Client: The target is a bacterial pyridoxamine 5'-phosphate oxidase N-terminal domain-containing protein: MTKISKEIIDMVNMPGRIGTIATASKQGIPNMAYFGSPQLTSDGVLTMAIENNHTLKNLEENPYAVFLCIAESPVSFNTPGCRLYLTVREVQKEGAFYDAVRGALVAKAGEVAAAGVASAVSFDVTEVRALVDRND

The starting design is a 94-residue minibinder: SMSIIEREREHQEKFKSVMERLDKLERGGASIEEMKEELRYLLEVLKRLYPRRGKAFDKLLDRVNNATTEEELQEVVKKLIFGLEGLDFFYPQD

In silico complex, binder last:
């Protein structure tokens, strides 16, 4: 399990941050989309609520993903951010984990936002990288 | 045919208009009947903008129709503002 600093957790969970998730089909055809709902737990699990969309379809057939986080806008050379390398832990359409993720969204954003949720997804974070790798 | 960018612009313009009209209702000054009429209209617009959330909007429409006080209607206004701001928090569409 990758240990994640408090700074990274706070950045990922900060309101207003830009978050995108890159996924691919089992053939490796890429997709990327913007997501505001991902949250990072203190034990290094990224959780999200998701609709029946292209990202979910990819995650159901290819467990690898990357979450790119940009902490501020407008973006500049000094904008803080990170990349979280992810492997799907679970995808649930019902049950205790689903209810917890959907309930958290209701609390943060209301029932209107939550009405579209089809699945809850959790990811193990396998690597944390800087937004820009200068020493790779 | 309308481009993807033009469709997104129209969606954003309608969303902004809805938010502005909800903000106006939140500031107060409308009668109960005026608030009900406005909210019924806004909920119909929202059902078209977000069809997968139609059930949630229908529940709010029921609350609007059954409301007898300004406080009940203000609660609906606040829930809509909170929920629509939360759509950005949840995600843009993919």

Where do they meet?

Consultant: The binder's fourth helix and the loop around R53 meet a largely nonpolar target patch running from L105 to V117, with acidic E51 nearby. The binder's tail reaches target N31, A33, Y34, N53 and T55. All structures and binding outcomes here are predictions from modelled interfaces, not measurements. Each round is compared with the template, the best design so far.

Client: What happens with F to W at position 82, D to S at position 88 and Y to W at position 91?

Consultant: The modelled interface rates about the same, so the template stays. Originally, F82 rests against target A109 and G110, D88 grazes Y34, and Y91 meets E51. The variant's placement is too uncertain to interpret its contacts.

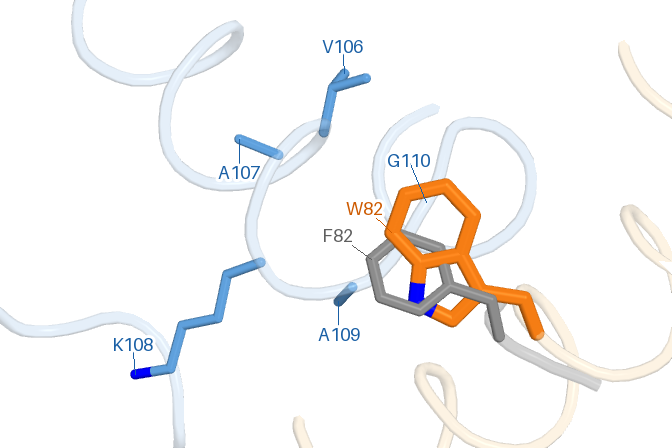
F to W at position 82 near target K108, A109 and G110, with the old side chain gray, the new one orange and target residues blue. In every panel, a dashed line is a polar contact in that particular model; only those that persist from model to model count as bonds in the text.

Client: And F to E at position 89?

Consultant: The modelled interface improves, making this the template. F89 only skims target G36 and S37, and E89 has no lasting contact. Meanwhile, binder Y91 replaces F90 against target L105. Swapping an underused ring for a water-friendly carboxylate may let the helix end settle differently.

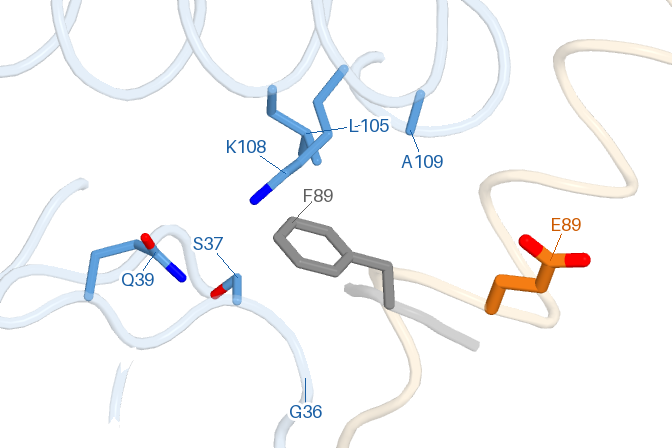
F to E at position 89, with target G36, S37 and L105.

Client: What about F to Y at position 90 with Y to M at position 91?

Consultant: Predicted binding holds level, and neither is kept. Y90 retains the ring's contacts with target K108 and A109, adding G36, L105 and a backbone hydrogen bond to S37. M91 trades target V117 for I50. Broader contact brings no evident gain.

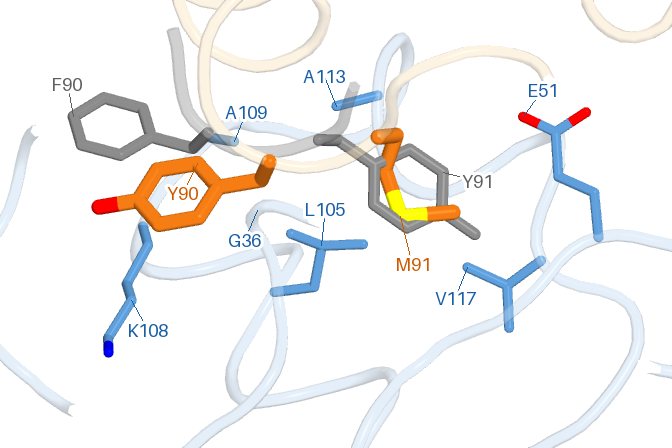
F to Y at position 90 and Y to M at position 91, with target E51, L105 and K108.

Client: How does F to Y at position 82 fare?

Consultant: The modelled interface is essentially unchanged, as is the template. The ring still covers target A109 and G110, and its hydroxyl can now hydrogen-bond to the K108 backbone. That bond may merely replace one with water.

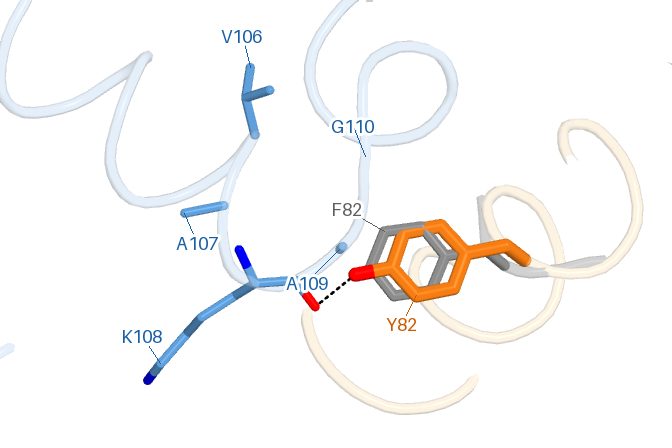
F to Y at position 82 beside target K108, A109 and G110.

Client: Take G to V at position 83 with Q to M at position 93.

Consultant: The modelled interface deteriorates sharply, and both are dropped. In the template, G83 lies close to target A109, V112 and A113, while Q93 brushes Y34, E51 and N53. The variant has no reliable placement. Valine could crowd the target helix, but neither substitution is isolated.

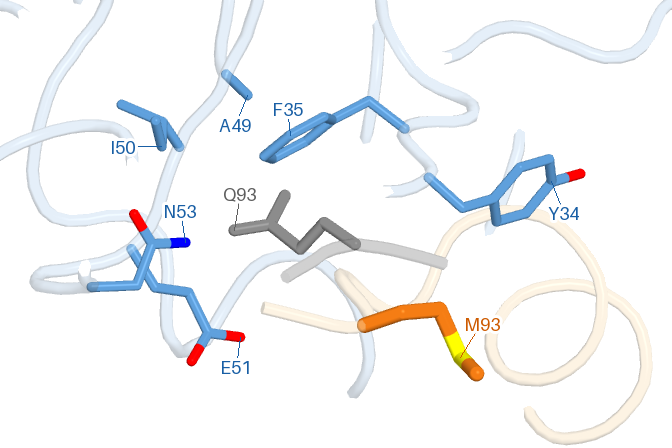
Q to M at position 93, with target Y34, E51 and N53.

Client: What does R to H at position 53 do?

Consultant: It leaves predicted binding about even and is not adopted. Arginine forms a salt bridge with target E51 and hydrogen-bonds to the V112 and A113 backbone. Histidine hydrogen-bonds to E51 and the V112 and G116 backbone, apparently an adequate exchange.

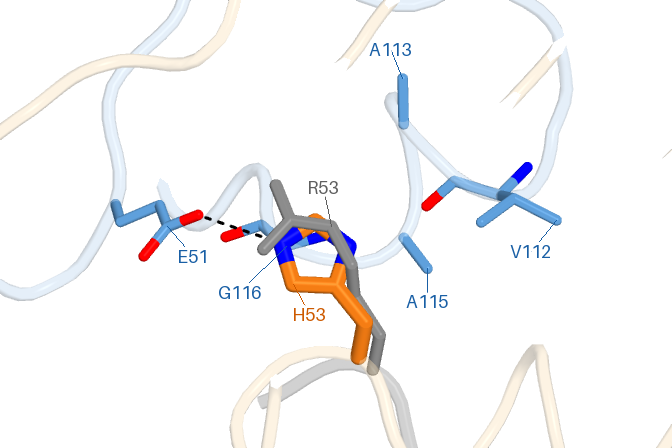
R to H at position 53 among target E51, V112 and G116.

Client: And Y to M at position 91 alone?

Consultant: The modelled interface holds steady, so tyrosine stays. Methionine keeps the contacts with target A49, E51, L105 and V117 and adds I50. A flexible nonpolar chain seems to serve as well as the ring.

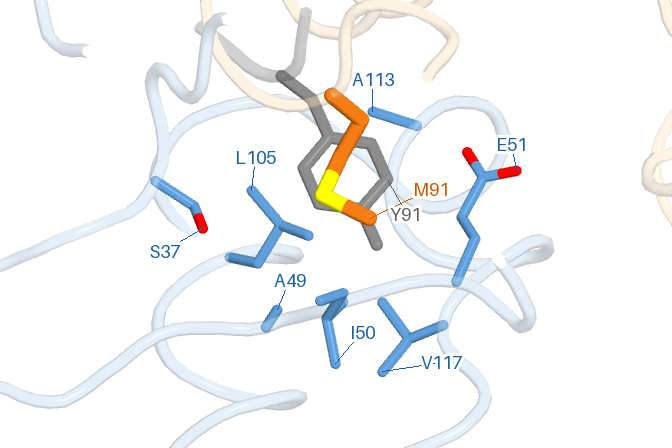
Y to M at position 91 near target I50, E51 and L105.

Client: What about Q to F at position 93?

Consultant: Predicted binding hardly moves, and the template stands. Glutamine's light contacts with target Y34, E51 and N53 give way to a ring with no consistent partner.

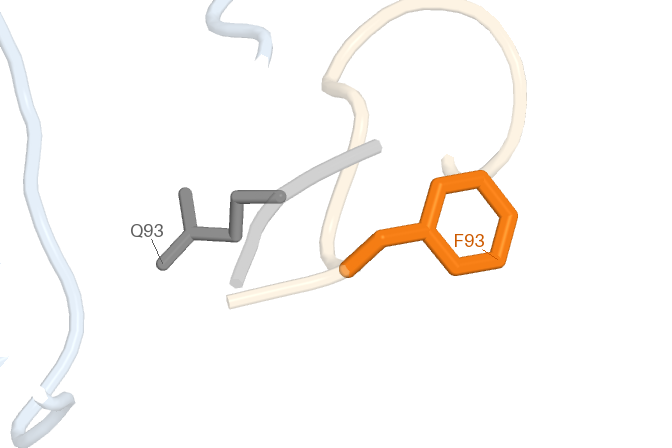
Q to F at position 93, with the old binder laid onto the new pose and no target residue close enough to draw.

Client: And F to Q at position 90?

Consultant: There is no clear change in the modelled interface, and F90 remains. Glutamine keeps target A109 but loses K108, suggesting that the ring is dispensable here.

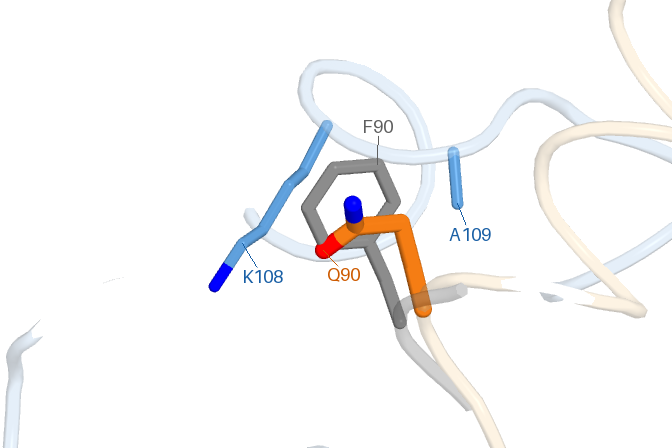
F to Q at position 90 beside target K108 and A109.

Client: How about Y to E at position 91?

Consultant: The modelled interface comes out similar, and the substitution is set aside. Tyrosine's packing with target A49, E51, L105 and V117 disappears, leaving a negative charge near E51. That ought to be unfavorable, so the contacts don't explain the tolerance.

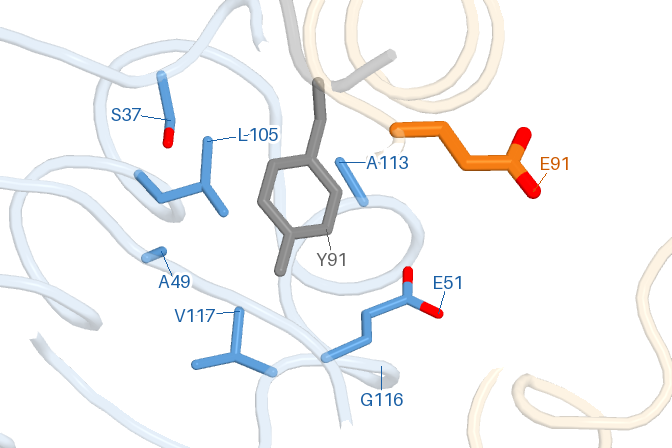
Y to E at position 91, with target E51, L105 and V117.

Client: What follows from R to Q at position 52?

Consultant: Predicted binding stays comparable, so R52 is retained. Glutamine gives up the salt bridge to target E51 and the hydrogen bond to the N52 backbone, only skimming E51, A115 and G116. The charge pair appears inessential.

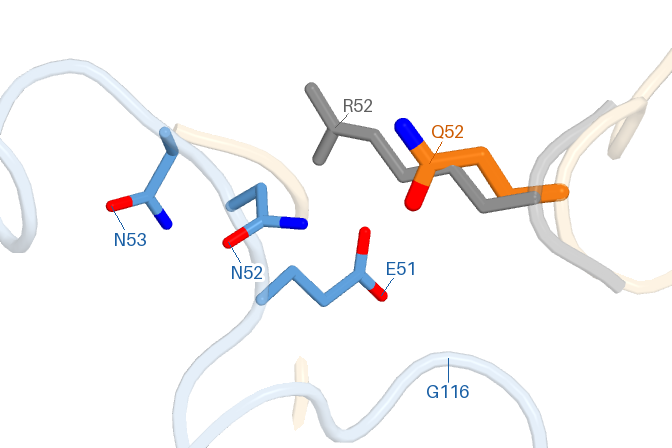
R to Q at position 52 near target E51 and N52.

Client: And F to W at position 82 by itself?

Consultant: The modelled interface neither improves nor deteriorates appreciably, and the template stays. The larger ring extends beyond target A109 and G110 to A107 and K108, while binder Y91 loses L105, perhaps offsetting that reach.

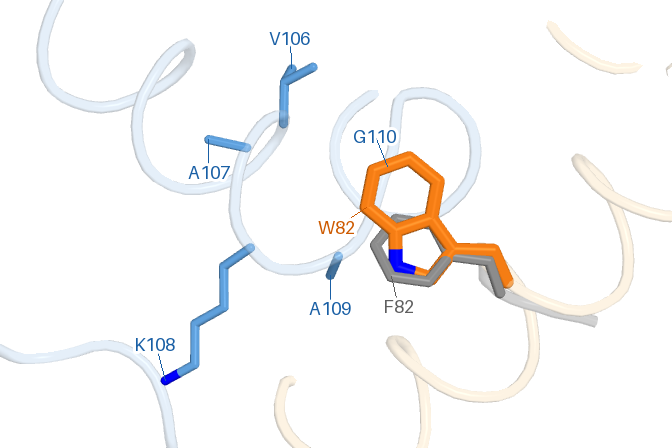
F to W at position 82 along target A107 to G110.

Client: What about R to H at position 53 with K to E at position 79?

Consultant: The pair is predicted to improve binding, and both enter the template. H53 again replaces the salt bridge with a hydrogen bond to target E51 and engages the V112 and G116 backbone. Position 79 has no persistent target contact before or after. Since H53 alone is neutral, the charge reversal probably contributes, alone or in combination, though the contacts don't show how.

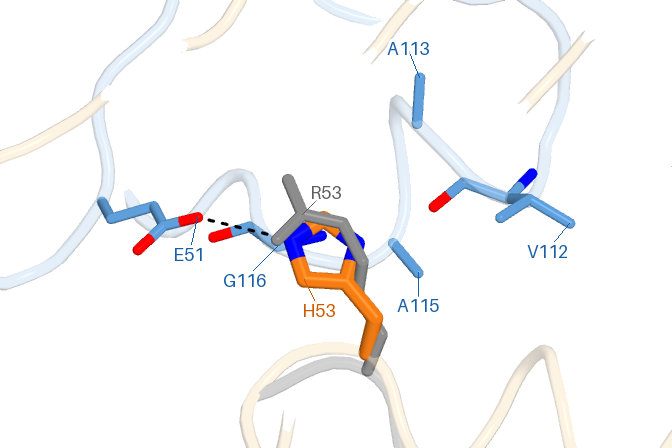
R to H at position 53, with target E51, V112 and G116.

Client: Consider Y to M at position 91, P to G at position 92 and Q to F at position 93.

Consultant: Together they improve the modelled interface and are carried forward. M91 keeps target E51 but loses L105, and G92 loosens proline's contact with Y34. Where Q93 meets target F35 and N53, F93 lies against Y34 and pairs with its backbone. Glycine's flexibility may permit this arrangement. M91 and F93 are each neutral on an earlier template, but no single substitution can take the credit.

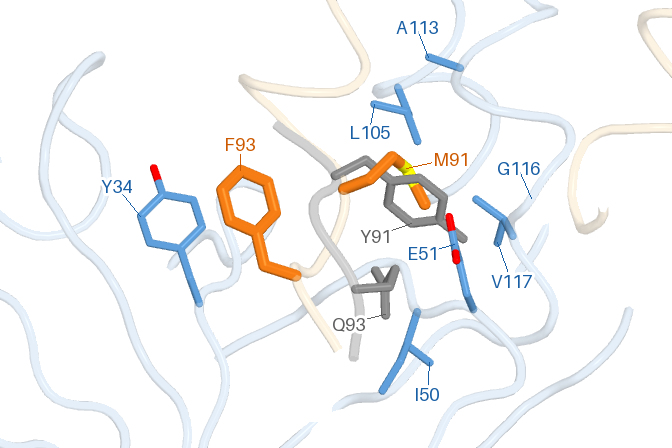
Y to M at position 91 and Q to F at position 93, with target Y34 and E51.

Client: And F to M at position 82?

Consultant: Predicted binding is much the same, and F82 stays. Methionine keeps target A109 while losing K108 and G110, so broad coverage here seems optional.

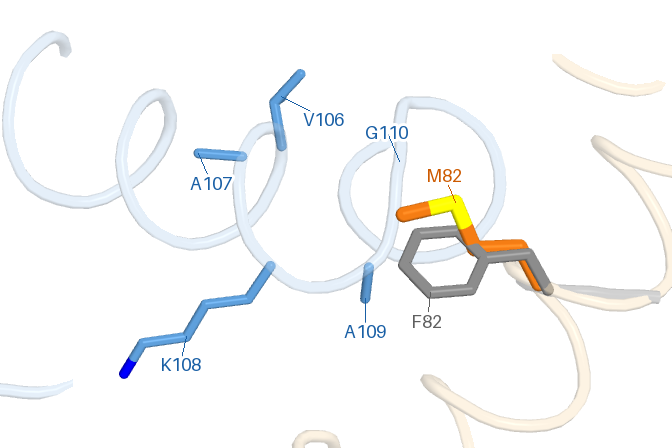
F to M at position 82 near target K108, A109 and G110.

Client: What about G to V at position 83 with D to K at position 94?

Consultant: This is predicted to impair binding severely, so neither is kept, and the variant cannot be placed with confidence. Valine adds bulk where G83 approaches target A109, V112 and A113. Lysine replaces an aspartate that hydrogen-bonds to target N31, T55 and the H54 and T55 backbone. Both steep declines share V83, which suggests crowding, but K94 may also contribute.

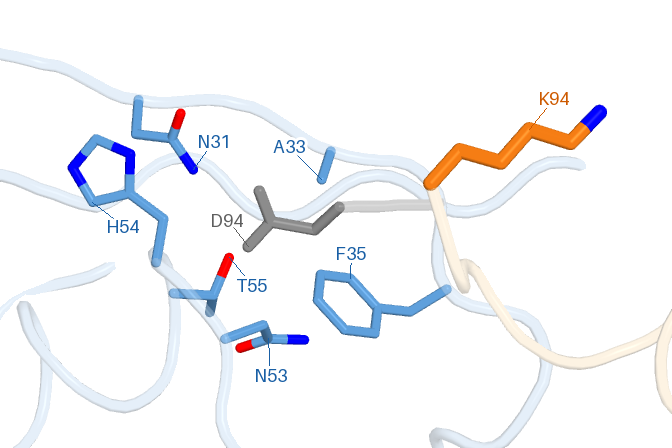
D to K at position 94 near target N31, H54 and T55, with the variant laid onto the earlier design's pose.

Client: How does L to I at position 87 fare?

Consultant: The modelled interface improves greatly, giving a new template. Both side chains touch target A113. Elsewhere, binder G92 gains a backbone hydrogen bond to target E51, and binder R52 loses its salt bridge. Isoleucine branches closer to the backbone and may seat the helix differently, though the contacts hardly explain so large a gain.

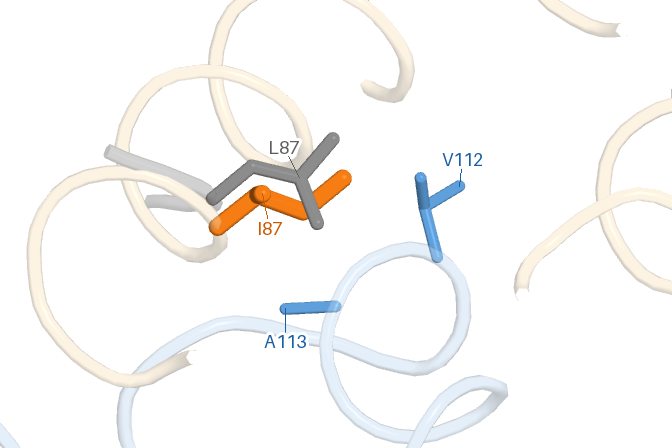
L to I at position 87 beside target V112 and A113.

Client: Which design is best overall?

Consultant: This one, with a confidently modelled interface and a large predicted improvement over the start. It carries H53, E79, I87, E89, M91, G92 and F93: SMSIIEREREHQEKFKSVMERLDKLERGGASIEEMKEELRYLLEVLKRLYPRHGKAFDKLLDRVNNATTEEELQEVVKELIFGLEGIDEFMGFD

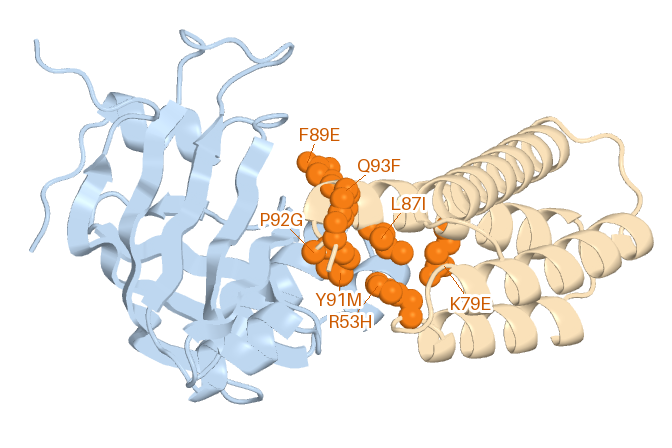
The final complex, with the target pale blue, the binder pale orange and side chains that differ from the start as orange spheres.

Client: What does this target want from a binder?

Consultant: The predictions favor close nonpolar contact with the target's L105 to A113 stretch: isoleucine at binder position 87 against A113, A56 and F57 against V112, and F82 and F90 around K108 and A109. Those last positions tolerate other side chains without gaining from extra bulk.

They also favor a hydrogen-bond donor at position 53 facing the target backbone, glutamate at 89, and E79 in combination with H53. The tail fares best with M91, G92 and F93 together, engaging target E51 and Y34, while D94 accepts hydrogen bonds around H54 and T55. Salt bridges to E51 appear optional. The main thing to avoid is valine at position 83, where glycine seems to allow a close approach, although that substitution never appears alone.